# Fitting a minibinder to an acidic surface

How does a small protein grip a surface where carboxylates lie among hydrophobic side chains and exposed backbone? Charged and polar groups are comfortable in water, so a binder that covers them must compensate for the water it displaces. That is the problem posed by this site on a glyoxalase-like domain-containing protein from Lachnospiraceae.

Target sequence: MYEYEEECLEVFLKKQAQILGRVEFTTKEEADAFLSDCMACVCENLEEVREYLEEAGMDAYGMSDTELLSQSELFALSGGRFLVVEG

The binder has 64 residues, with two helices joined by a loop.

Starting sequence: SSEEVERYKAMLRELRAILRELFKAPPTEEIQRKRKYVYQLKREARQGLREAREELEEEEEAQQ

A model of the two together, with the target as the first chain:
Amino acid sequence: MYEYEEECLEVFLKKQAQILGRVEFTTKEEADAFLSDCMACVCENLEEVREYLEEAGMDAYGMSDTELLSQSELFALSGGRFLVVEG
Amino acid sequence: SSEEVERYKAMLRELRAILRELFKAPPTEEIQRKRKYVYQLKREARQGLREAREELEEEEEAQQ
Repeated sequence: MYEYEEECLEVFLKKQAQILGRVEFTTKEEADAFLSDCMACVCENLEEVREYLEEAGMDAYGMSDTELLSQSELFALSGGRFLVVEG
Repeated sequence: SSEEVERYKAMLRELRAILRELFKAPPTEEIQRKRKYVYQLKREARQGLREAREELEEEEEAQQ
């Protein structure tokens, strides 16, 4: 059983170049291991994203919603949620 | 203290910059090992930041 839900793995596998600059991972097992190593988090909304990035030392409270949505750490999920990958 | 909070934030900013440089490199075994080490340092610094913020909050409450 994976640590991250299937949607997280599928979205990351499709969109990983957004943060890595290339496609490095091709299996859900690889994606799950990488997301676990980087403490990736599912956030329910932008407020949670902002809090998570602040905990990671970014000045997210100083960003507009537009600036926040443009961060390469954010991967959109269903339901208005986000997978946040530090990097 | 607020100085400790800023110190941990600066450490995290530097670690993020290092990680971004590692992402630019081809993912050799050496690069992958360095990425894991940087993430471990980030985990430690995040814990330090959280603790420093809690201490600052407790100090402010005790002064009421």

All structures and effects on binding here are computed, and none has been tested experimentally. Each mutant carries one or two swaps in the binder and is compared with the baseline, the best design so far. Residues belong to the binder unless identified as the target's.

## P27H/K42Q

Could you tell me whether P27H/K42Q improves affinity for the target?

Result: No, predicted affinity drops. In the loop, His27 keeps proline's contact with target Glu24, adds a backbone hydrogen bond to it and reaches target Phe25. On helix 2, however, neutral Gln42 gives up lysine's salt bridge to target Glu86. That loss may outweigh the gains, though the swaps are not separated. The starting design remains the baseline.

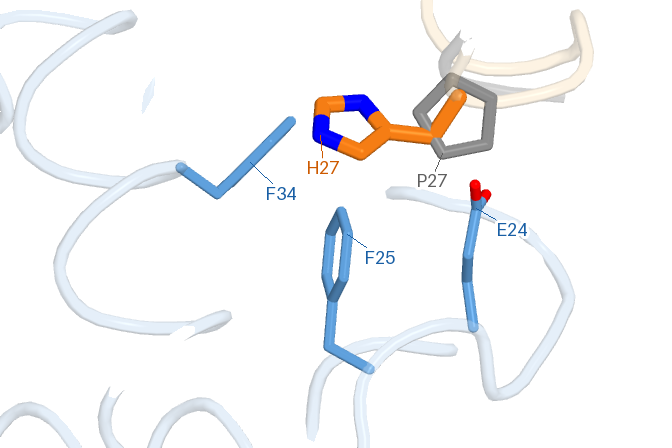
P27H near target Glu24, Phe25 and Phe34, with the old binder overlaid on the new pose: old side chain gray, new one orange, target residues blue. Throughout, dashed lines are the polar contacts of just the one model drawn; the discussion ignores those that don't recur across predictions.

## K24R/P27I

With K24R/P27I, would you call the binder stronger or weaker?

Result: Stronger, by prediction. Ile27 lies against target Arg22 and Glu24, where proline meets only the glutamate. At the end of helix 1, Arg24 just grazes target Arg22, without the backbone hydrogen bond that Lys24 makes. With one contact gained and another lost, neither swap can take the credit. This mutant becomes the baseline.

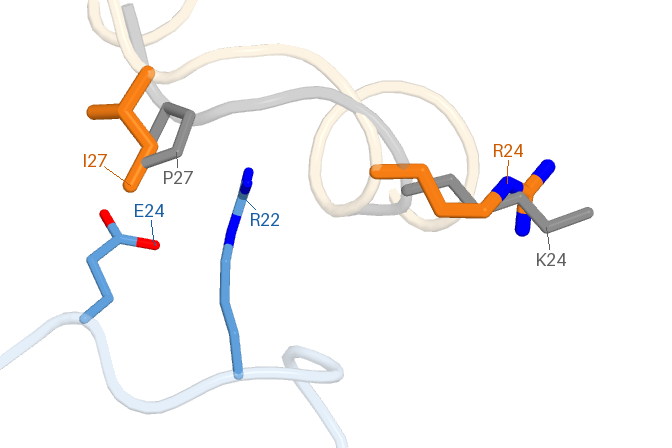
P27I and K24R beside target Arg22 and Glu24.

## R24K/R43E

Up, down or flat: binding after R24K/R43E?

Result: Down, in the model. Position 24 brushes target Arg22 either way. On helix 2, Glu43 still rests on target Met39 but loses arginine's hydrogen bond to the backbone of target Asp37. Replacing a donor with a negative charge near an aspartate is a plausible cost. The baseline stays.

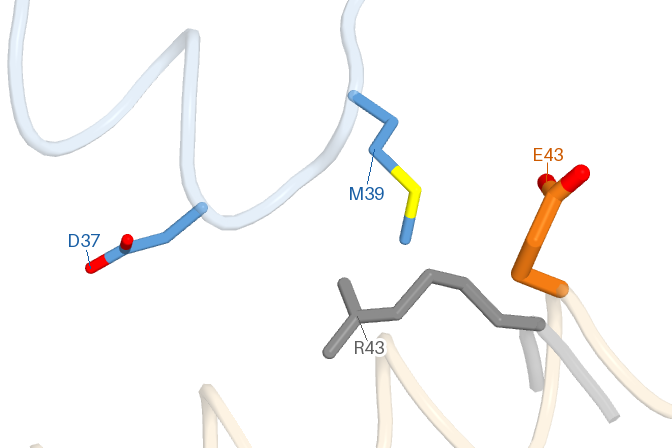
R43E with target Asp37 and Met39.

## F23W

Can you say whether F23W improves this binder's affinity?

Result: No, predicted affinity drops sharply. Phe23, on helix 1, nestles among target Ile19, Leu20, Phe34 and Gly87. Of these, tryptophan keeps only Leu20, although the backbone hydrogen bond to target Arg22 survives. The larger ring probably fits this hydrophobic patch poorly, and Phe23 is retained.

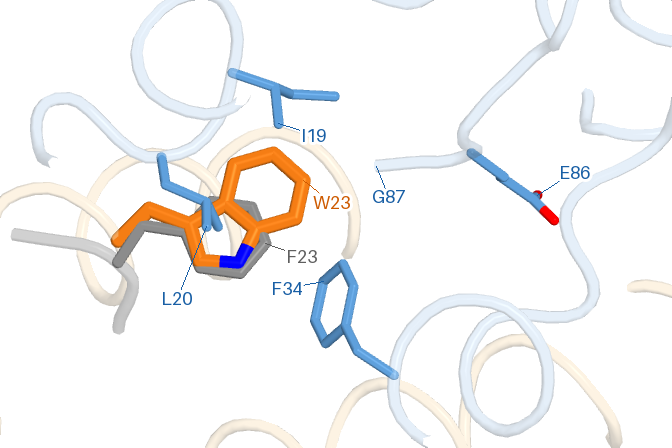
F23W among target Ile19, Leu20, Phe34, Glu86 and Gly87.

## R24K

If R24K is made alone, is the binder stronger or weaker?

Result: Neither; predicted binding is comparable. Both cationic side chains only skim target Arg22, and Phe23 loses its contact with target Phe34 at no evident cost. This points to R43E as the likely burden in R24K/R43E. The baseline keeps Arg24.

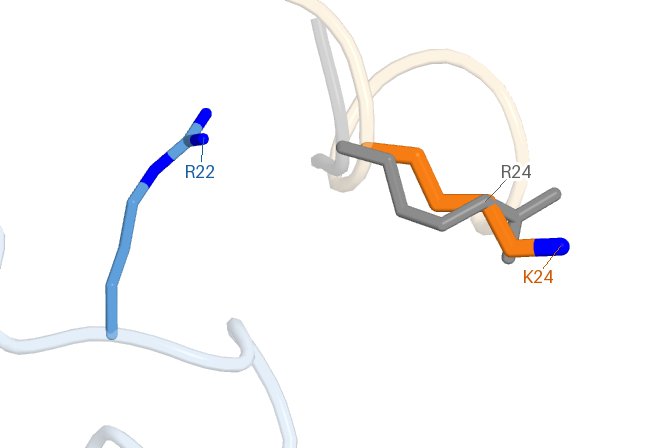
R24K next to target Arg22.

## F23W/K42R

Does binding go up, go down or stay flat after F23W/K42R?

Result: Far down, by prediction. The baseline has Phe23 on the hydrophobic patch and Lys42 paired with target Glu86. The mutant cannot be placed reliably on the target, so its contacts are unknown. F23W is damaging by itself, which leaves the share of K42R unclear. Neither is kept.

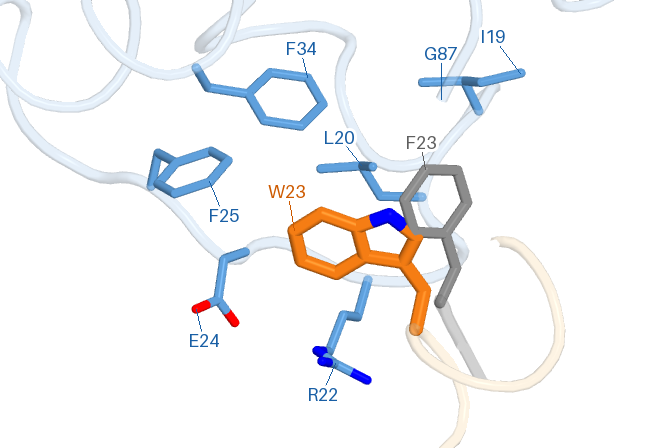
F23W with target residues including Ile19, Leu20, Arg22 and Phe34.

## R20E/Y39L

Would you tell me whether R20E/Y39L improves affinity?

Result: Yes, predicted affinity improves. The local contacts do not explain why. On helix 1, Glu20 forfeits arginine's salt bridge to target Glu73 and hydrogen bonds to target Ser72 and Gly87, and sits near the like charge of target Glu86. On helix 2, Leu39 preserves tyrosine's packing against target Asp37 and Cys38 but loses its hydrogen bond to the target's Glu86 backbone.

Elsewhere, amid a few other losses, Leu19 gains contact with target Glu86, Lys42 a hydrogen bond to the target's Gly87 backbone, and Arg46 one to target Tyr52. The binder may settle better as a whole. Both swaps enter the baseline.

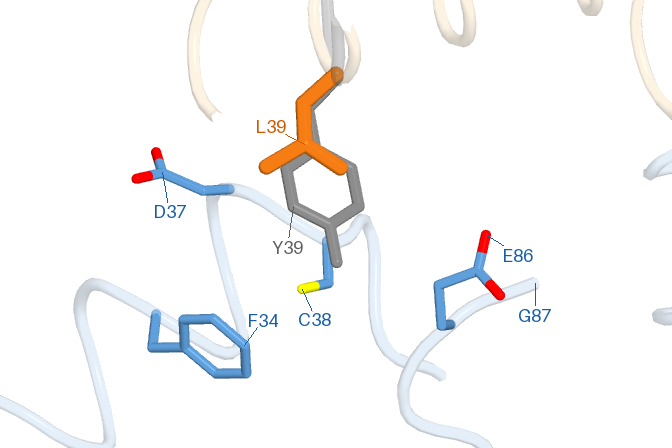
Y39L with target Phe34, Asp37, Cys38, Glu86 and Gly87.

## R13E/K42R

Would R13E/K42R make a stronger or a weaker binder?

Result: Weaker, as modelled. On helix 1, Glu13 loses arginine's faint contact with target Gly57. Arg42 keeps the salt bridge to target Glu86, but hydrogen-bonds to the target backbone at Cys38 and Glu86 instead of Gly87. These new bonds may be a poor exchange for lysine's. The baseline is unchanged.

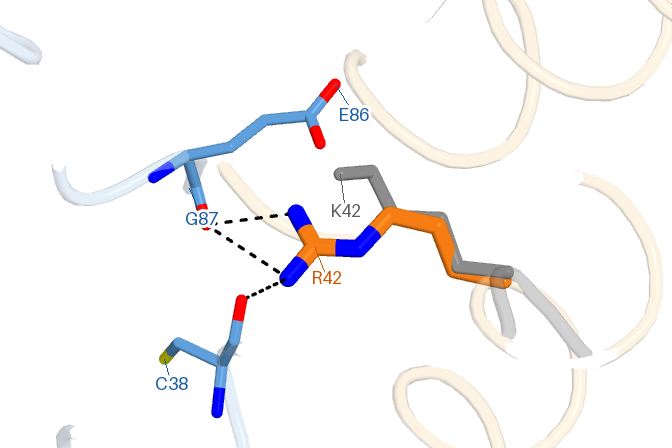
K42R with target Cys38, Glu86 and Gly87.

## R24T/K42Y

Up, down or flat: where does R24T/K42Y take binding?

Result: Steeply down, in the prediction. In the current baseline, Arg24 hydrogen-bonds to the backbone of target Gln18, and Lys42 engages target Glu86 and Gly87. The swaps remove two positive charges, shortening one side chain and enlarging the other. No trustworthy bound arrangement emerges to show which matters more, and both are dropped.

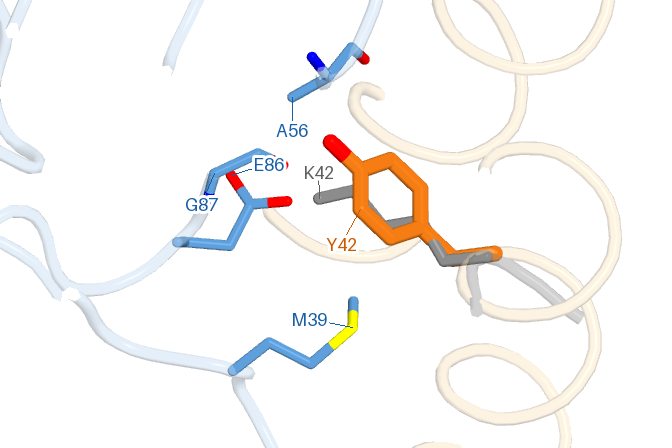
K42Y overlaid on the earlier design's pose, near target Met39, Ala56, Glu86 and Gly87.

## K9R/K36I

Could you say whether K9R/K36I improves affinity?

Result: No, predicted affinity is steady. On helix 1, Arg9 turns lysine's glancing contact with target Glu54 into a salt bridge. On helix 2, Ile36 surrenders lysine's salt bridge to target Asp37 and finds no lasting partner. The changes may cancel, or both may matter little. The baseline stands.

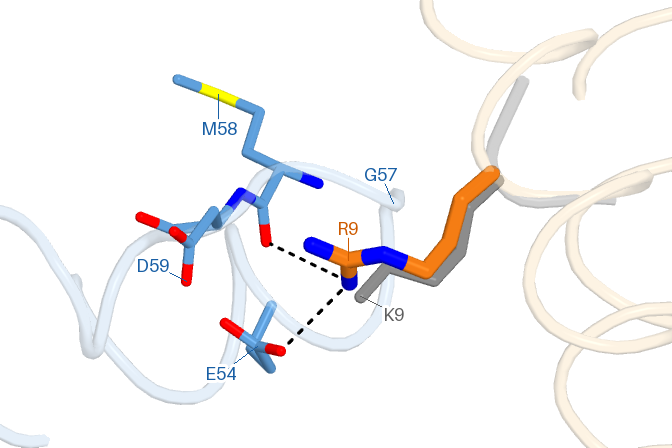
K9R near target Glu54, Gly57, Met58 and Asp59.

## K42R

With K42R alone, would you expect a stronger or weaker binder?

Result: Much weaker, by prediction. Arginine again keeps the salt bridge to target Glu86 and trades the backbone hydrogen bond at target Gly87 for bonds at target Cys38 and Glu86. Leu19 also slips off that glutamate. Since the charge is unchanged, the broad guanidinium group probably suits this spot less than lysine's compact tip. Lys42 stays.

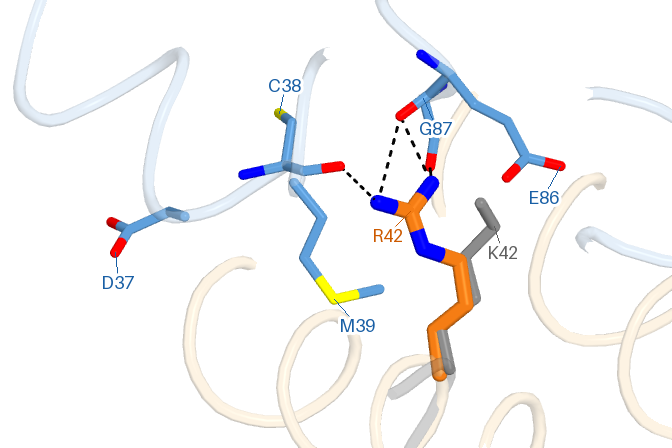
K42R among target Asp37, Cys38, Met39, Glu86 and Gly87.

## R24L/R46Q

Binding after R24L/R46Q: up, down or flat?

Result: Far down, as computed. Leu24 touches target Leu20 but cannot reproduce arginine's hydrogen bond to target Gln18. On helix 2, Arg46 spans target Met39, Tyr52 and Ala56 and hydrogen-bonds to the tyrosine, whereas the shorter Gln46 reaches only the alanine. Either loss could contribute, and both arginines remain.

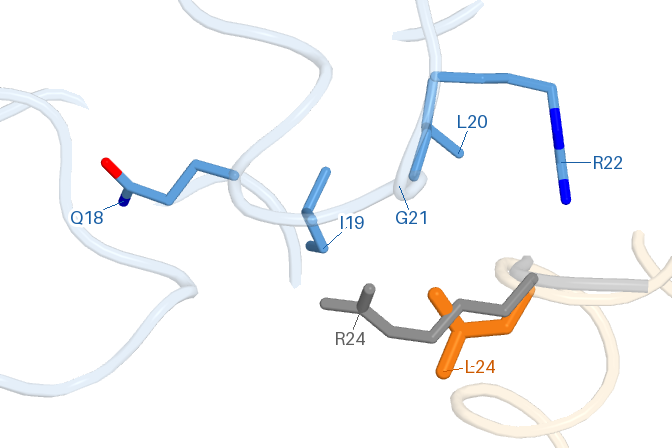
R24L beside the target stretch from Gln18 to Arg22.

## L12N

Can you tell me whether L12N improves affinity for the target?

Result: No, expected affinity falls a long way. Leu12, on helix 1, lies against target Gly57, while Asn12 meets target Ala56 instead. Glu20 also ends up near the like charge of target Glu73. A polar amide here may shed water without gaining a hydrogen bond in return. The baseline keeps leucine.

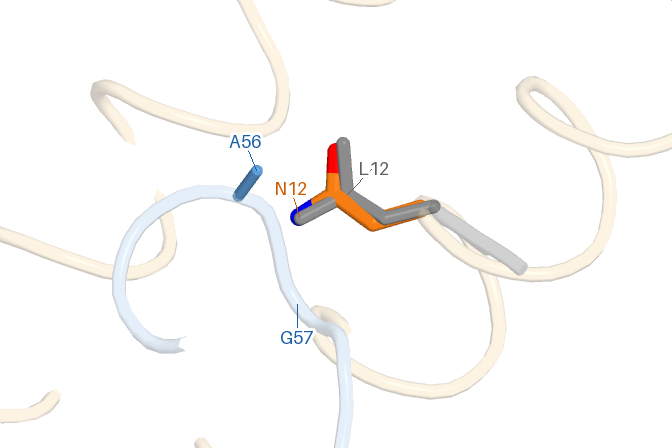
L12N with target Ala56 and Gly57.

## L19H

If L19H is made, would you call the binder stronger or weaker?

Result: Much weaker, in the model. Leu19, on helix 1, rests against target Glu86, the partner of Lys42. A rigid, polar ring might disturb that arrangement, but the mutant's placement is too uncertain to confirm it. Leu19 is retained.

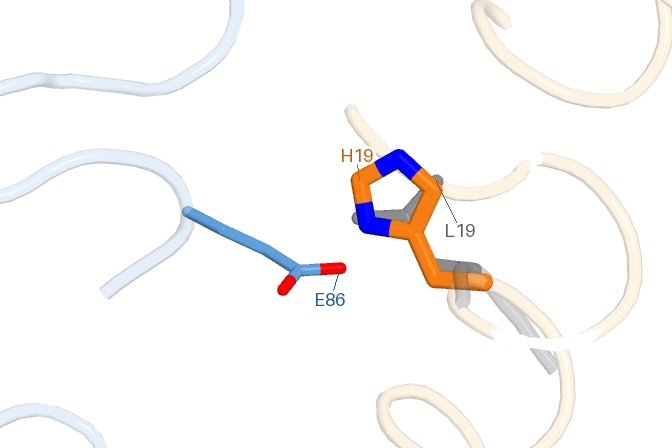
L19H beside target Glu86.

## L12F/R43M

Up, down or flat: binding with L12F/R43M?

Result: Sharply down, by prediction. Like asparagine, Phe12 contacts target Ala56 in place of Gly57, suggesting that shape matters here as well as polarity. Met43 stays on target Met39 but lacks arginine's hydrogen bond to the backbone of target Asp37, and Arg46 loses contact with target Met39. The blame cannot be divided, and neither swap is kept.

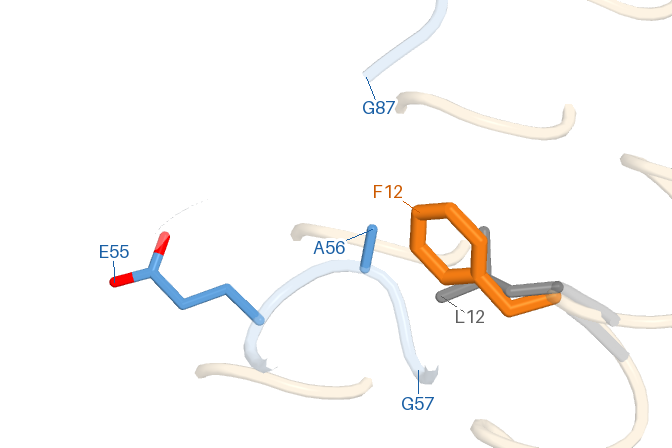
L12F near target Glu55, Ala56, Gly57 and Gly87.

## I27P

Would you say that I27P improves affinity?

Result: Yes, predicted affinity improves. Restoring the original proline keeps the contact with target Glu24 and gives up isoleucine's with target Arg22, while Arg24 gains a hydrogen bond to the backbone of target Ile19. Proline restricts the backbone and may hold the loop in a useful shape. The earlier gain from K24R/P27I therefore need not come from isoleucine, though the surrounding sequence now differs. This mutant becomes the baseline.

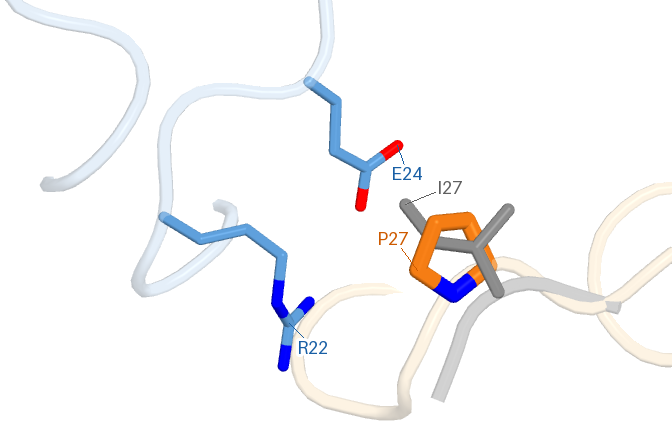
I27P with target Arg22 and Glu24.

## L49K

Does L49K give a stronger or a weaker binder?

Result: Much weaker, as predicted. Leu49, on helix 2, only grazes target Glu54, Glu55 and Gly57, while Lys49 forms a salt bridge with target Glu55. However, Arg46 leaves target Ala56, and Arg24 and Arg53 lose hydrogen bonds to the target backbone at Ile19 and Glu54, respectively. The new pair may come at the expense of the wider fit. Leu49 stays.

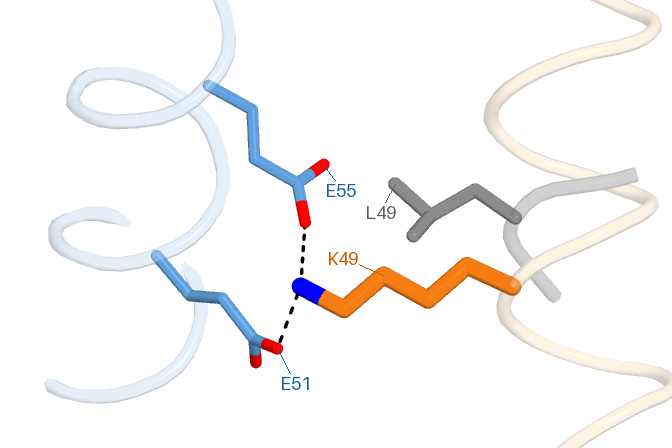
L49K near target Glu51 and Glu55, with the old binder overlaid on the new pose.

## R16V/R35K

Is binding up, down or flat after R16V/R35K?

Result: Far down, in the prediction. In the baseline, Arg16 on helix 1 lies against target Met58 and hydrogen-bonds to the backbone of target Ala56, while Arg35 on helix 2 pairs with target Glu24. Valine lacks arginine's reach and donor groups, whereas lysine at least keeps the charge. Without a dependable model of the complex, the cause stays open. Neither swap is adopted.

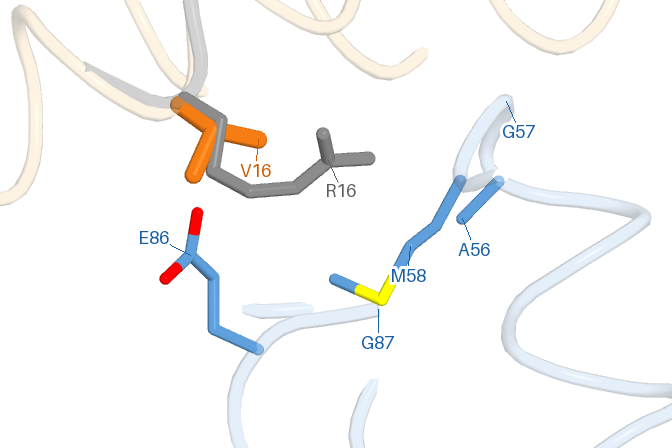
R16V overlaid on the earlier design's pose, near target Ala56, Gly57, Met58, Glu86 and Gly87.

## What this target wants from a binder

The best design overall carries R20E/K24R/Y39L, with position 27 back at proline, and is predicted to bind far better than the start.

Final sequence: SSEEVERYKAMLRELRAILEELFRAPPTEEIQRKRKYVLQLKREARQGLREAREELEEEEEAQQ

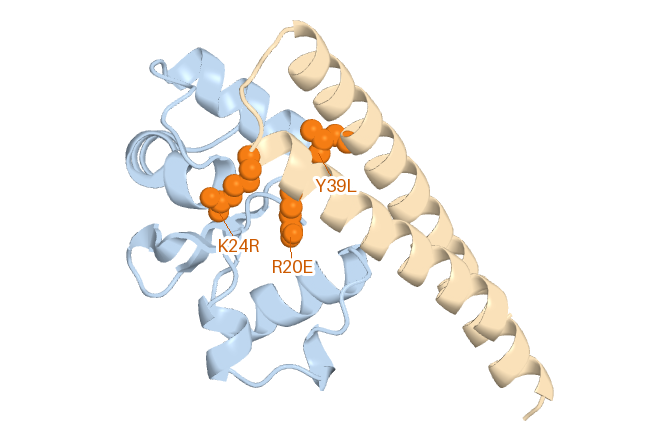
The final complex, with the target pale blue, the binder pale orange and the side chains changed by R20E/K24R/Y39L as orange spheres.

On helix 1, the predictions favor nonpolar side chains of particular sizes: Phe23 on the target's Ile19, Leu20 and Phe34, Leu12 against target Gly57, and Leu19 against target Glu86. On helix 2, they favor lysine at position 42, engaging target Glu86 and Gly87. Single swaps support all four choices, as well as Pro27 over isoleucine and Leu49 over lysine.

Paired swaps give less certain support to arginines at 16, 43 and 46, which offer both packing and hydrogen-bond donors. Glu20 and Leu39 are favored together but untested apart, and position 24 accepts arginine or lysine where they are compared directly.

The predictions argue against a larger ring at 23, polar replacements at 12 or 19, arginine at 42 and probably an acid at 43. Even on this acidic surface, they favor preserving the existing fit over adding a salt bridge at its expense.